User: A tyrosine on one helix of this target, a bacterial DUF4157 domain-containing protein, meets all three CDR loops of my nanobody.

The target sequence: MITFIENWIDETLNNYSSQKQSCSQFSEEFKGFYPLEFLQKCNFVVVNKIPKPDHPSLIDAGLGSFIDEPSDGITYKNTYFIKSGYEQTPSLHFHELVHVLQWNILGVSGFINRYIYELKKYGYDDAPLEVMAYYLEDLYSNNEKPIDVSNYVNQKI

The starting nanobody: QLQLVESGGGLVQAGGSMRLSCAASRNSGIRSIGWHRQAPGKQRELVAKIGLFGMYYADSVKGRFTISRDNTKNTVYLQMNSLKVEDTAVYYCAAQEPGRYDDYWGQGTQVTVSS

Predicted structure:
Amino acid sequence: MITFIENWIDETLNNYSSQKQSCSQFSEEFKGFYPLEFLQKCNFVVVNKIPKPDHPSLIDAGLGSFIDEPSDGITYKNTYFIKSGYEQTPSLHFHELVHVLQWNILGVSGFINRYIYELKKYGYDDAPLEVMAYYLEDLYSNNEKPIDVSNYVNQKI
Amino acid sequence: QLQLVESGGGLVQAGGSMRLSCAASRNSGIRSIGWHRQAPGKQRELVAKIGLFGMYYADSVKGRFTISRDNTKNTVYLQMNSLKVEDTAVYYCAAQEPGRYDDYWGQGTQVTVSS
């Protein structure tokens, strides 16, 4: 299953490679949270439909709720996808960038294994990786004093 | 589809109190729920919300307004005390689902604070 998911992610990222936009454009908006050198390594793609793997083995493994859950964004490695109409929603970008850090810190296999475990144990809404992203998004959205998101994720992950 | 219905608005004297209610059609699948307001000629602003990690209050209402939730009734309340003329606005209940960035909005309820 992990190898299938990794291959699907890589194929998907390759298929959208010409549509990537740099996150460096958010350097002022996210000042104090995400440094420019991090944002320069991150990309997003605007799509009409969020790409998700839909293989029957994922449903058999109890991940049907992930596949069917509507979402306005999803992150694969250092690239996230934004549903058309939400590309000017800074909190969505902020949220997905937390996931880029989680992918970086855990590695590809590490993130996929952890996320599957968390979805099965806690469900989508209560998965600790998602909860962390919502917590940090809230700090940004409520105009709290900026914190170094990378340090926070490293300490809590 | 999540539905939100406000009630409790009206006219009140400055220094008085008022309680708004927002009935939600369910209590599951909500990551934040709370209140915004829009005064004439101004942009809509967040007043208070209950999120995953506690409660948030705008600086202009801290110490005067209290948000609370009754999960048995799927209802969120905004208790507004020590009301000022500046609190005059249409108050909207709003909620967010996990993974979604469109807010669900109620119809709004007018609050008018007279001097």

How are variants compared?

Reply: Every structure and outcome here is computed rather than measured, with effects on binding inferred from models of the complex. Each variant is compared with the reference, meaning the best design so far. Numbering runs sequentially along each chain, not by an antibody scheme, which makes that target tyrosine Tyr134.

User: What happens on mutating the binder's arginine 31 to glutamate, in CDR1?

Reply: Predicted affinity falls sharply. Arg31 lies against the target's Tyr134 and forms a salt bridge with its Glu137, whereas the variant has no reliable placement. Glutamate would put one negative charge beside another, a plausible cause.

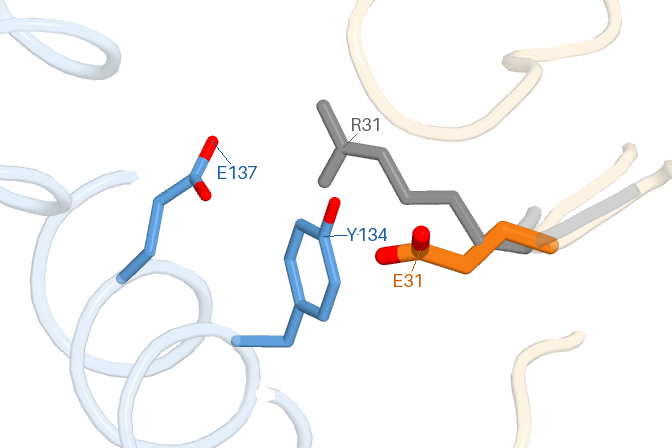
Arginine 31 (gray) to glutamate (orange), overlaid on the reference pose, with target Tyr134 and Glu137 in blue. Each close-up shows one of several predicted models, with close polar atoms joined by dashes; the discussion ignores those that don't recur across predictions.

User: And arginine 31 to tyrosine?

Reply: Another large predicted loss, again with an uncertain pose. A ring could in principle stack on the target's Tyr134, but it cannot replace the charge pairing with Glu137.

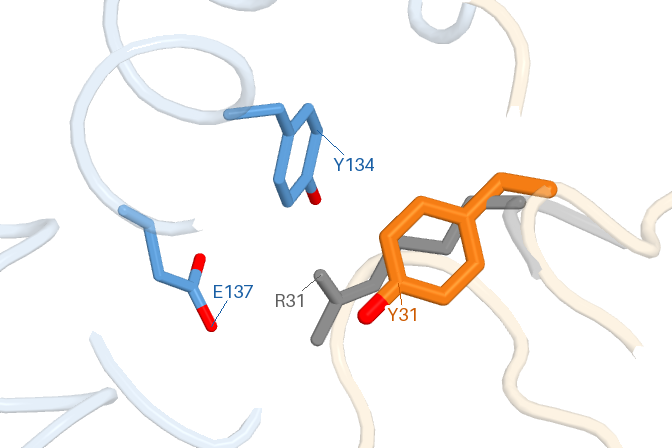
Arginine 31 to tyrosine, overlaid on the reference pose beside target Tyr134 and Glu137.

User: In CDR3, what about tyrosine 101 to histidine?

Reply: Predicted affinity falls. Tyr101 nestles among the target's Asp72, Tyr86, Thr89, Ser91, Leu92 and Glu137, hydrogen bonding to Glu137 and, through its backbone, to Asp72. The variant cannot be placed with confidence; the smaller ring probably fails to span that space.

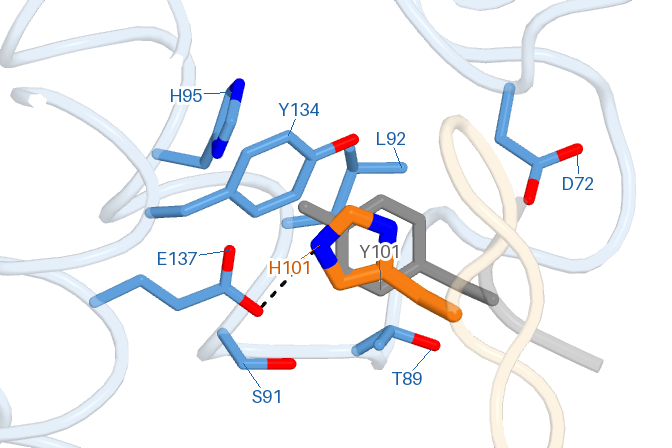
Tyrosine 101 to histidine, among target residues including Asp72, Leu92 and Glu137.

User: How does arginine 31 to isoleucine fare?

Reply: It brings a large predicted loss and no dependable pose. Acidic, aromatic and aliphatic replacements all fare badly, suggesting that the positive charge reaching the target's Glu137 is what matters.

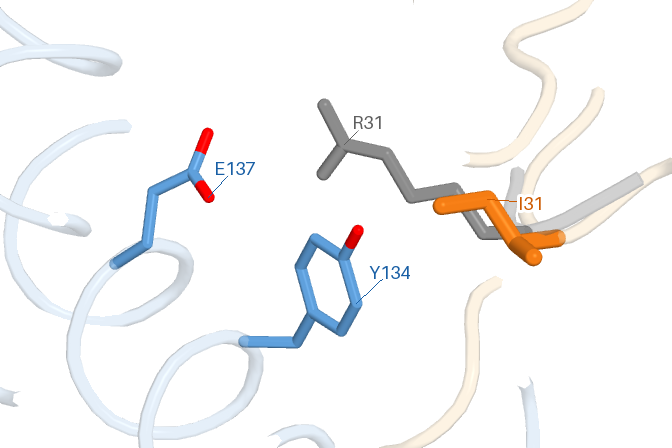
Arginine 31 to isoleucine, overlaid on the reference pose near target Tyr134 and Glu137.

User: Tyrosine 101 to glycine?

Reply: Predicted affinity falls steeply, and the binding geometry becomes uncertain. Glycine could still offer a backbone bond to the target's Asp72, but it has neither a ring to pack nor a hydroxyl for Glu137.

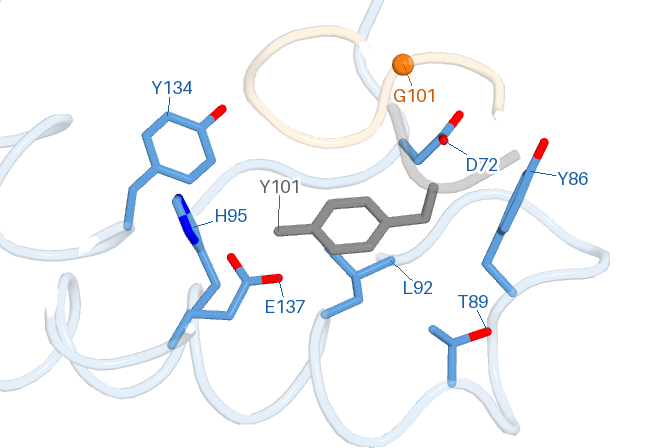
Tyrosine 101 to glycine, overlaid on the reference pose near target Asp72, Tyr86 and Glu137.

User: Next door, what does arginine 100 to phenylalanine do?

Reply: The result is a large predicted loss. Arg100 forms a salt bridge with Asp72 in a target loop, which a neutral ring cannot do. That may be why no convincing pose emerges.

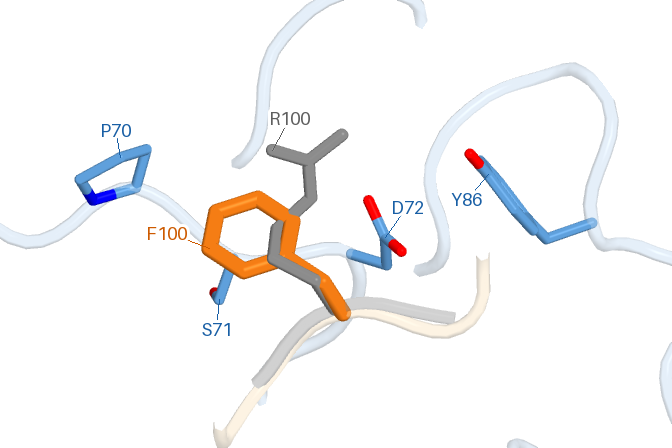
Arginine 100 to phenylalanine, with target Pro70, Ser71, Asp72 and Tyr86.

User: In CDR2, tyrosine 56 to leucine?

Reply: That is a predicted loss, so the starting design remains the reference. Both side chains rest against the target's Asn142, and the contacts do not explain the difference.

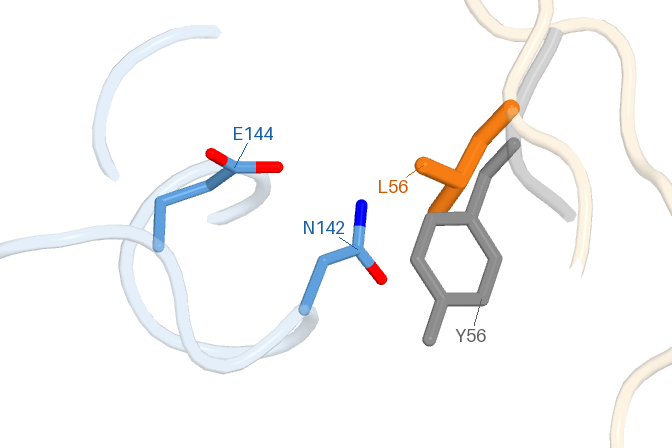
Tyrosine 56 to leucine, with target Asn142 and Glu144.

User: In the same loop, leucine 52 to methionine?

Reply: Predicted affinity rises, and this variant becomes the reference. Leu52 touches the target's Tyr134; Met52 keeps that contact and also reaches Val131. Its longer, unbranched side chain seems to fit this hydrophobic stretch of helix better.

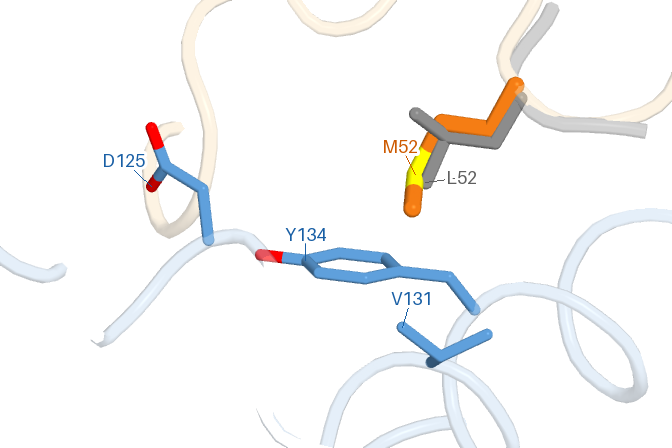
Leucine 52 to methionine, with target Asp125, Val131 and Tyr134.

User: What about proline 98 to isoleucine, in CDR3?

Reply: A predicted gain, carried forward with Met52. Pro98 contacts only the target's Asp125, while Ile98 also meets Tyr124 and Tyr134, plausibly burying more nonpolar surface against their rings. Elsewhere, the binder's Phe53 now touches target Asp138, and its Tyr101 gains a hydrogen bond to target His95.

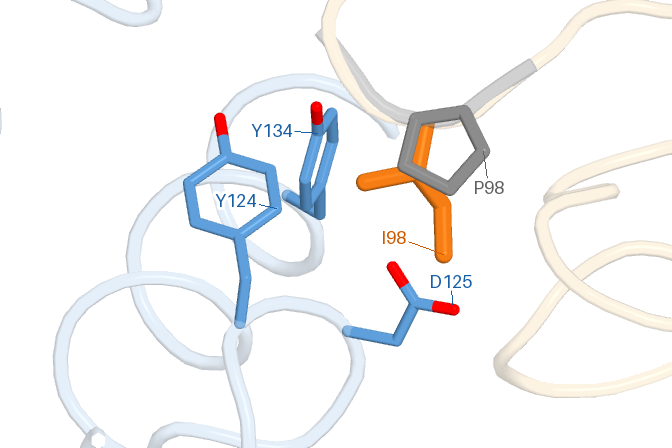
Proline 98 to isoleucine, with target Tyr124, Asp125 and Tyr134.

User: On this reference, how does arginine 100 to phenylalanine compare?

Reply: Predicted affinity falls. Here Arg100 leans on the target's Pro70 and pairs with Asp72, though it sits near the like-charged Lys83. Phe100 lies along Pro70, Ser71 and Asp72, but extra packing and relief from that repulsion apparently do not repay the lost salt bridge.

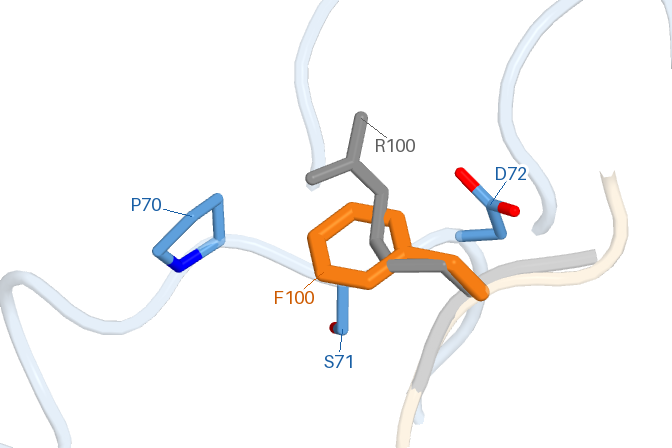
Arginine 100 to phenylalanine, with target Pro70, Ser71 and Asp72.

User: And glycine 51 to asparagine, in CDR2?

Reply: It gives a large predicted gain, and Asn51 joins Met52 and Ile98 in the reference. Gly51 makes no consistent target contact, whereas Asn51 hydrogen bonds to the target's Asp138. An amide is a good donor to a carboxylate, which probably explains the gain. The binder's Met52 now rests on target Val131 and no longer on Tyr134.

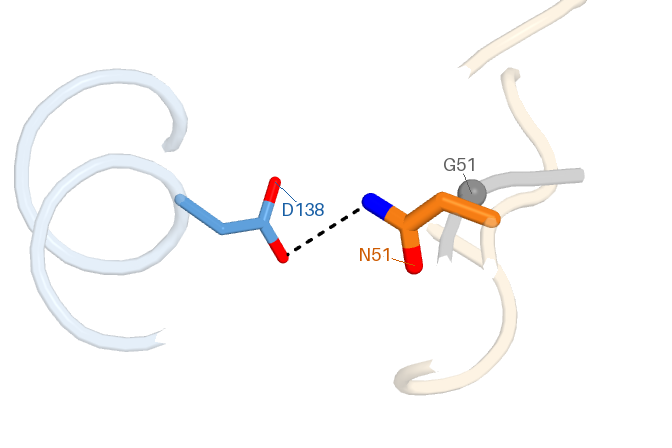
Glycine 51 to asparagine, with target Asp138.

User: What does tyrosine 101 to leucine do?

Reply: Predicted affinity falls a long way, with no trustworthy pose. Besides its packing, Tyr101 now hydrogen bonds to the target's His95 and Glu137, which a leucine side chain cannot do. With histidine and glycine also losing, the site appears to need both the ring's reach and its hydroxyl.

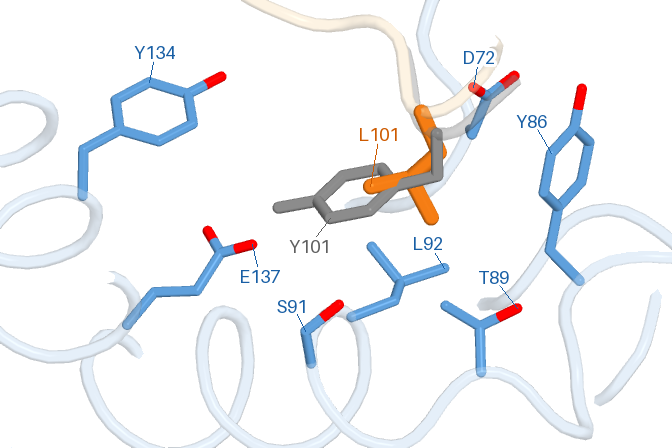
Tyrosine 101 to leucine, among target residues including Tyr86, Leu92 and Glu137.

User: Lysine 49 to proline, in CDR2?

Reply: The predicted loss is large. Lys49 forms a salt bridge with the target's Asp138 and a hydrogen bond with Asn142, while Pro49 makes no lasting contact. New hydrogen bonds, from the binder's Gly29 backbone to target Asp125 and from its Tyr56 to target Asp138, evidently do not compensate. Proline may also distort the local backbone.

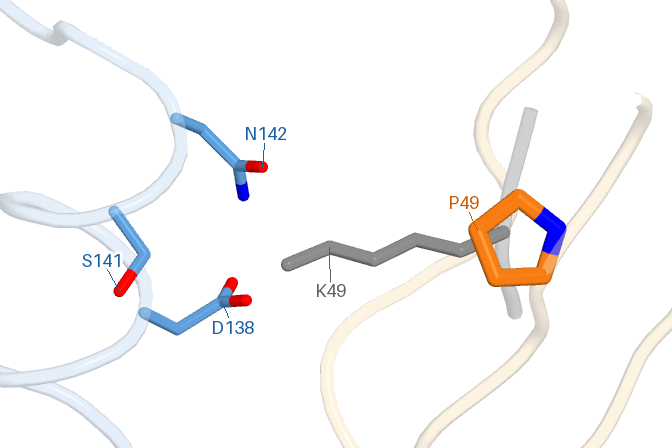
Lysine 49 to proline, with target Asp138, Ser141 and Asn142.

User: How about glycine 99 to glutamate, in CDR3?

Reply: Predicted affinity falls sharply. Gly99 uses its backbone to hydrogen bond with the target's Tyr134 and the backbone of Asp72; the variant's placement is unreliable. So close an approach probably leaves little room for a side chain, especially an acidic one near the target's carboxylates.

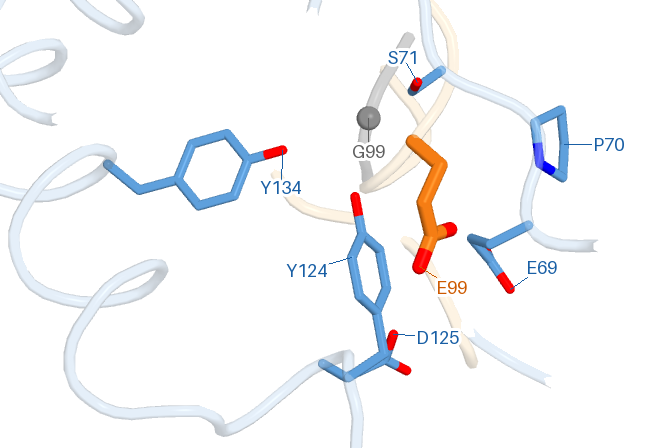
Glycine 99 to glutamate, overlaid on the reference pose near target Glu69, Asp125 and Tyr134.

User: And arginine 31 to glutamate, on the current reference?

Reply: Once more a large predicted loss, without a credible pose. Arg31 still engages the target's Tyr134 and Glu137 in the reference, and the gains elsewhere do not seem to make its charge dispensable.

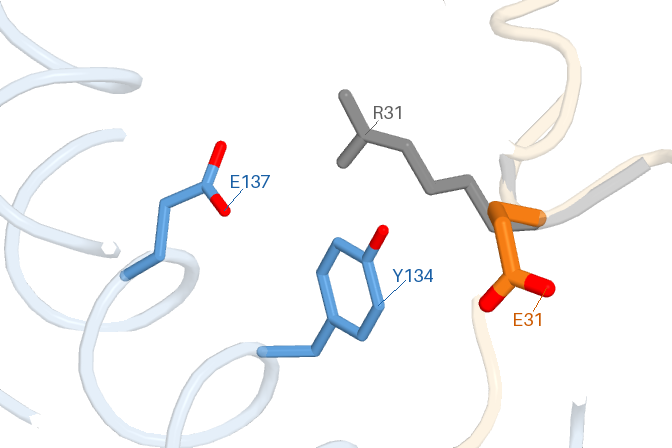
Arginine 31 to glutamate, overlaid on the current reference pose beside target Tyr134 and Glu137.

User: Which design ranks highest overall?

Reply: The one combining glycine 51 to asparagine, leucine 52 to methionine and proline 98 to isoleucine. It shows a large predicted gain over the start, and its interface is modelled with confidence.

Its sequence: QLQLVESGGGLVQAGGSMRLSCAASRNSGIRSIGWHRQAPGKQRELVAKINMFGMYYADSVKGRFTISRDNTKNTVYLQMNSLKVEDTAVYYCAAQEIGRYDDYWGQGTQVTVSS

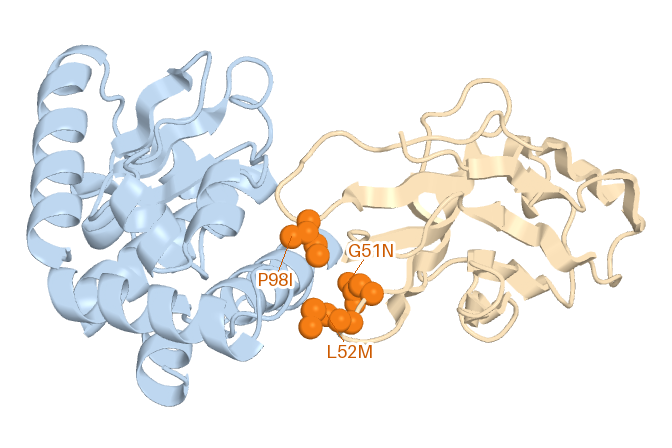
The final complex, with the target pale blue, the binder pale orange and the side chains that differ from the start as orange spheres.

User: So what does this target want from a binder?

Reply: The predictions favor positive or hydrogen-bonding partners for its acidic residues: the binder's Arg31 for Glu137, Arg100 for Asp72, and Lys49 with Asn51 for Asp138. They favor tyrosine at binder position 101, where it both packs and hydrogen bonds, and glycine at 99, where the backbone approaches closely.

Around the target's Tyr124, Val131, Tyr134 and Tyr135, they favor hydrophobic side chains, with methionine at 52 and isoleucine at 98. The binder's Phe53 also covers this patch, and its Asp102 hydrogen bonds to target Tyr86, though no variant tests either.

They argue against removing or reversing the salt-bridging charges, shrinking Tyr101, placing glutamate at 99 or trading Tyr56 for leucine. Added packing is predicted to help where it leaves those polar contacts intact.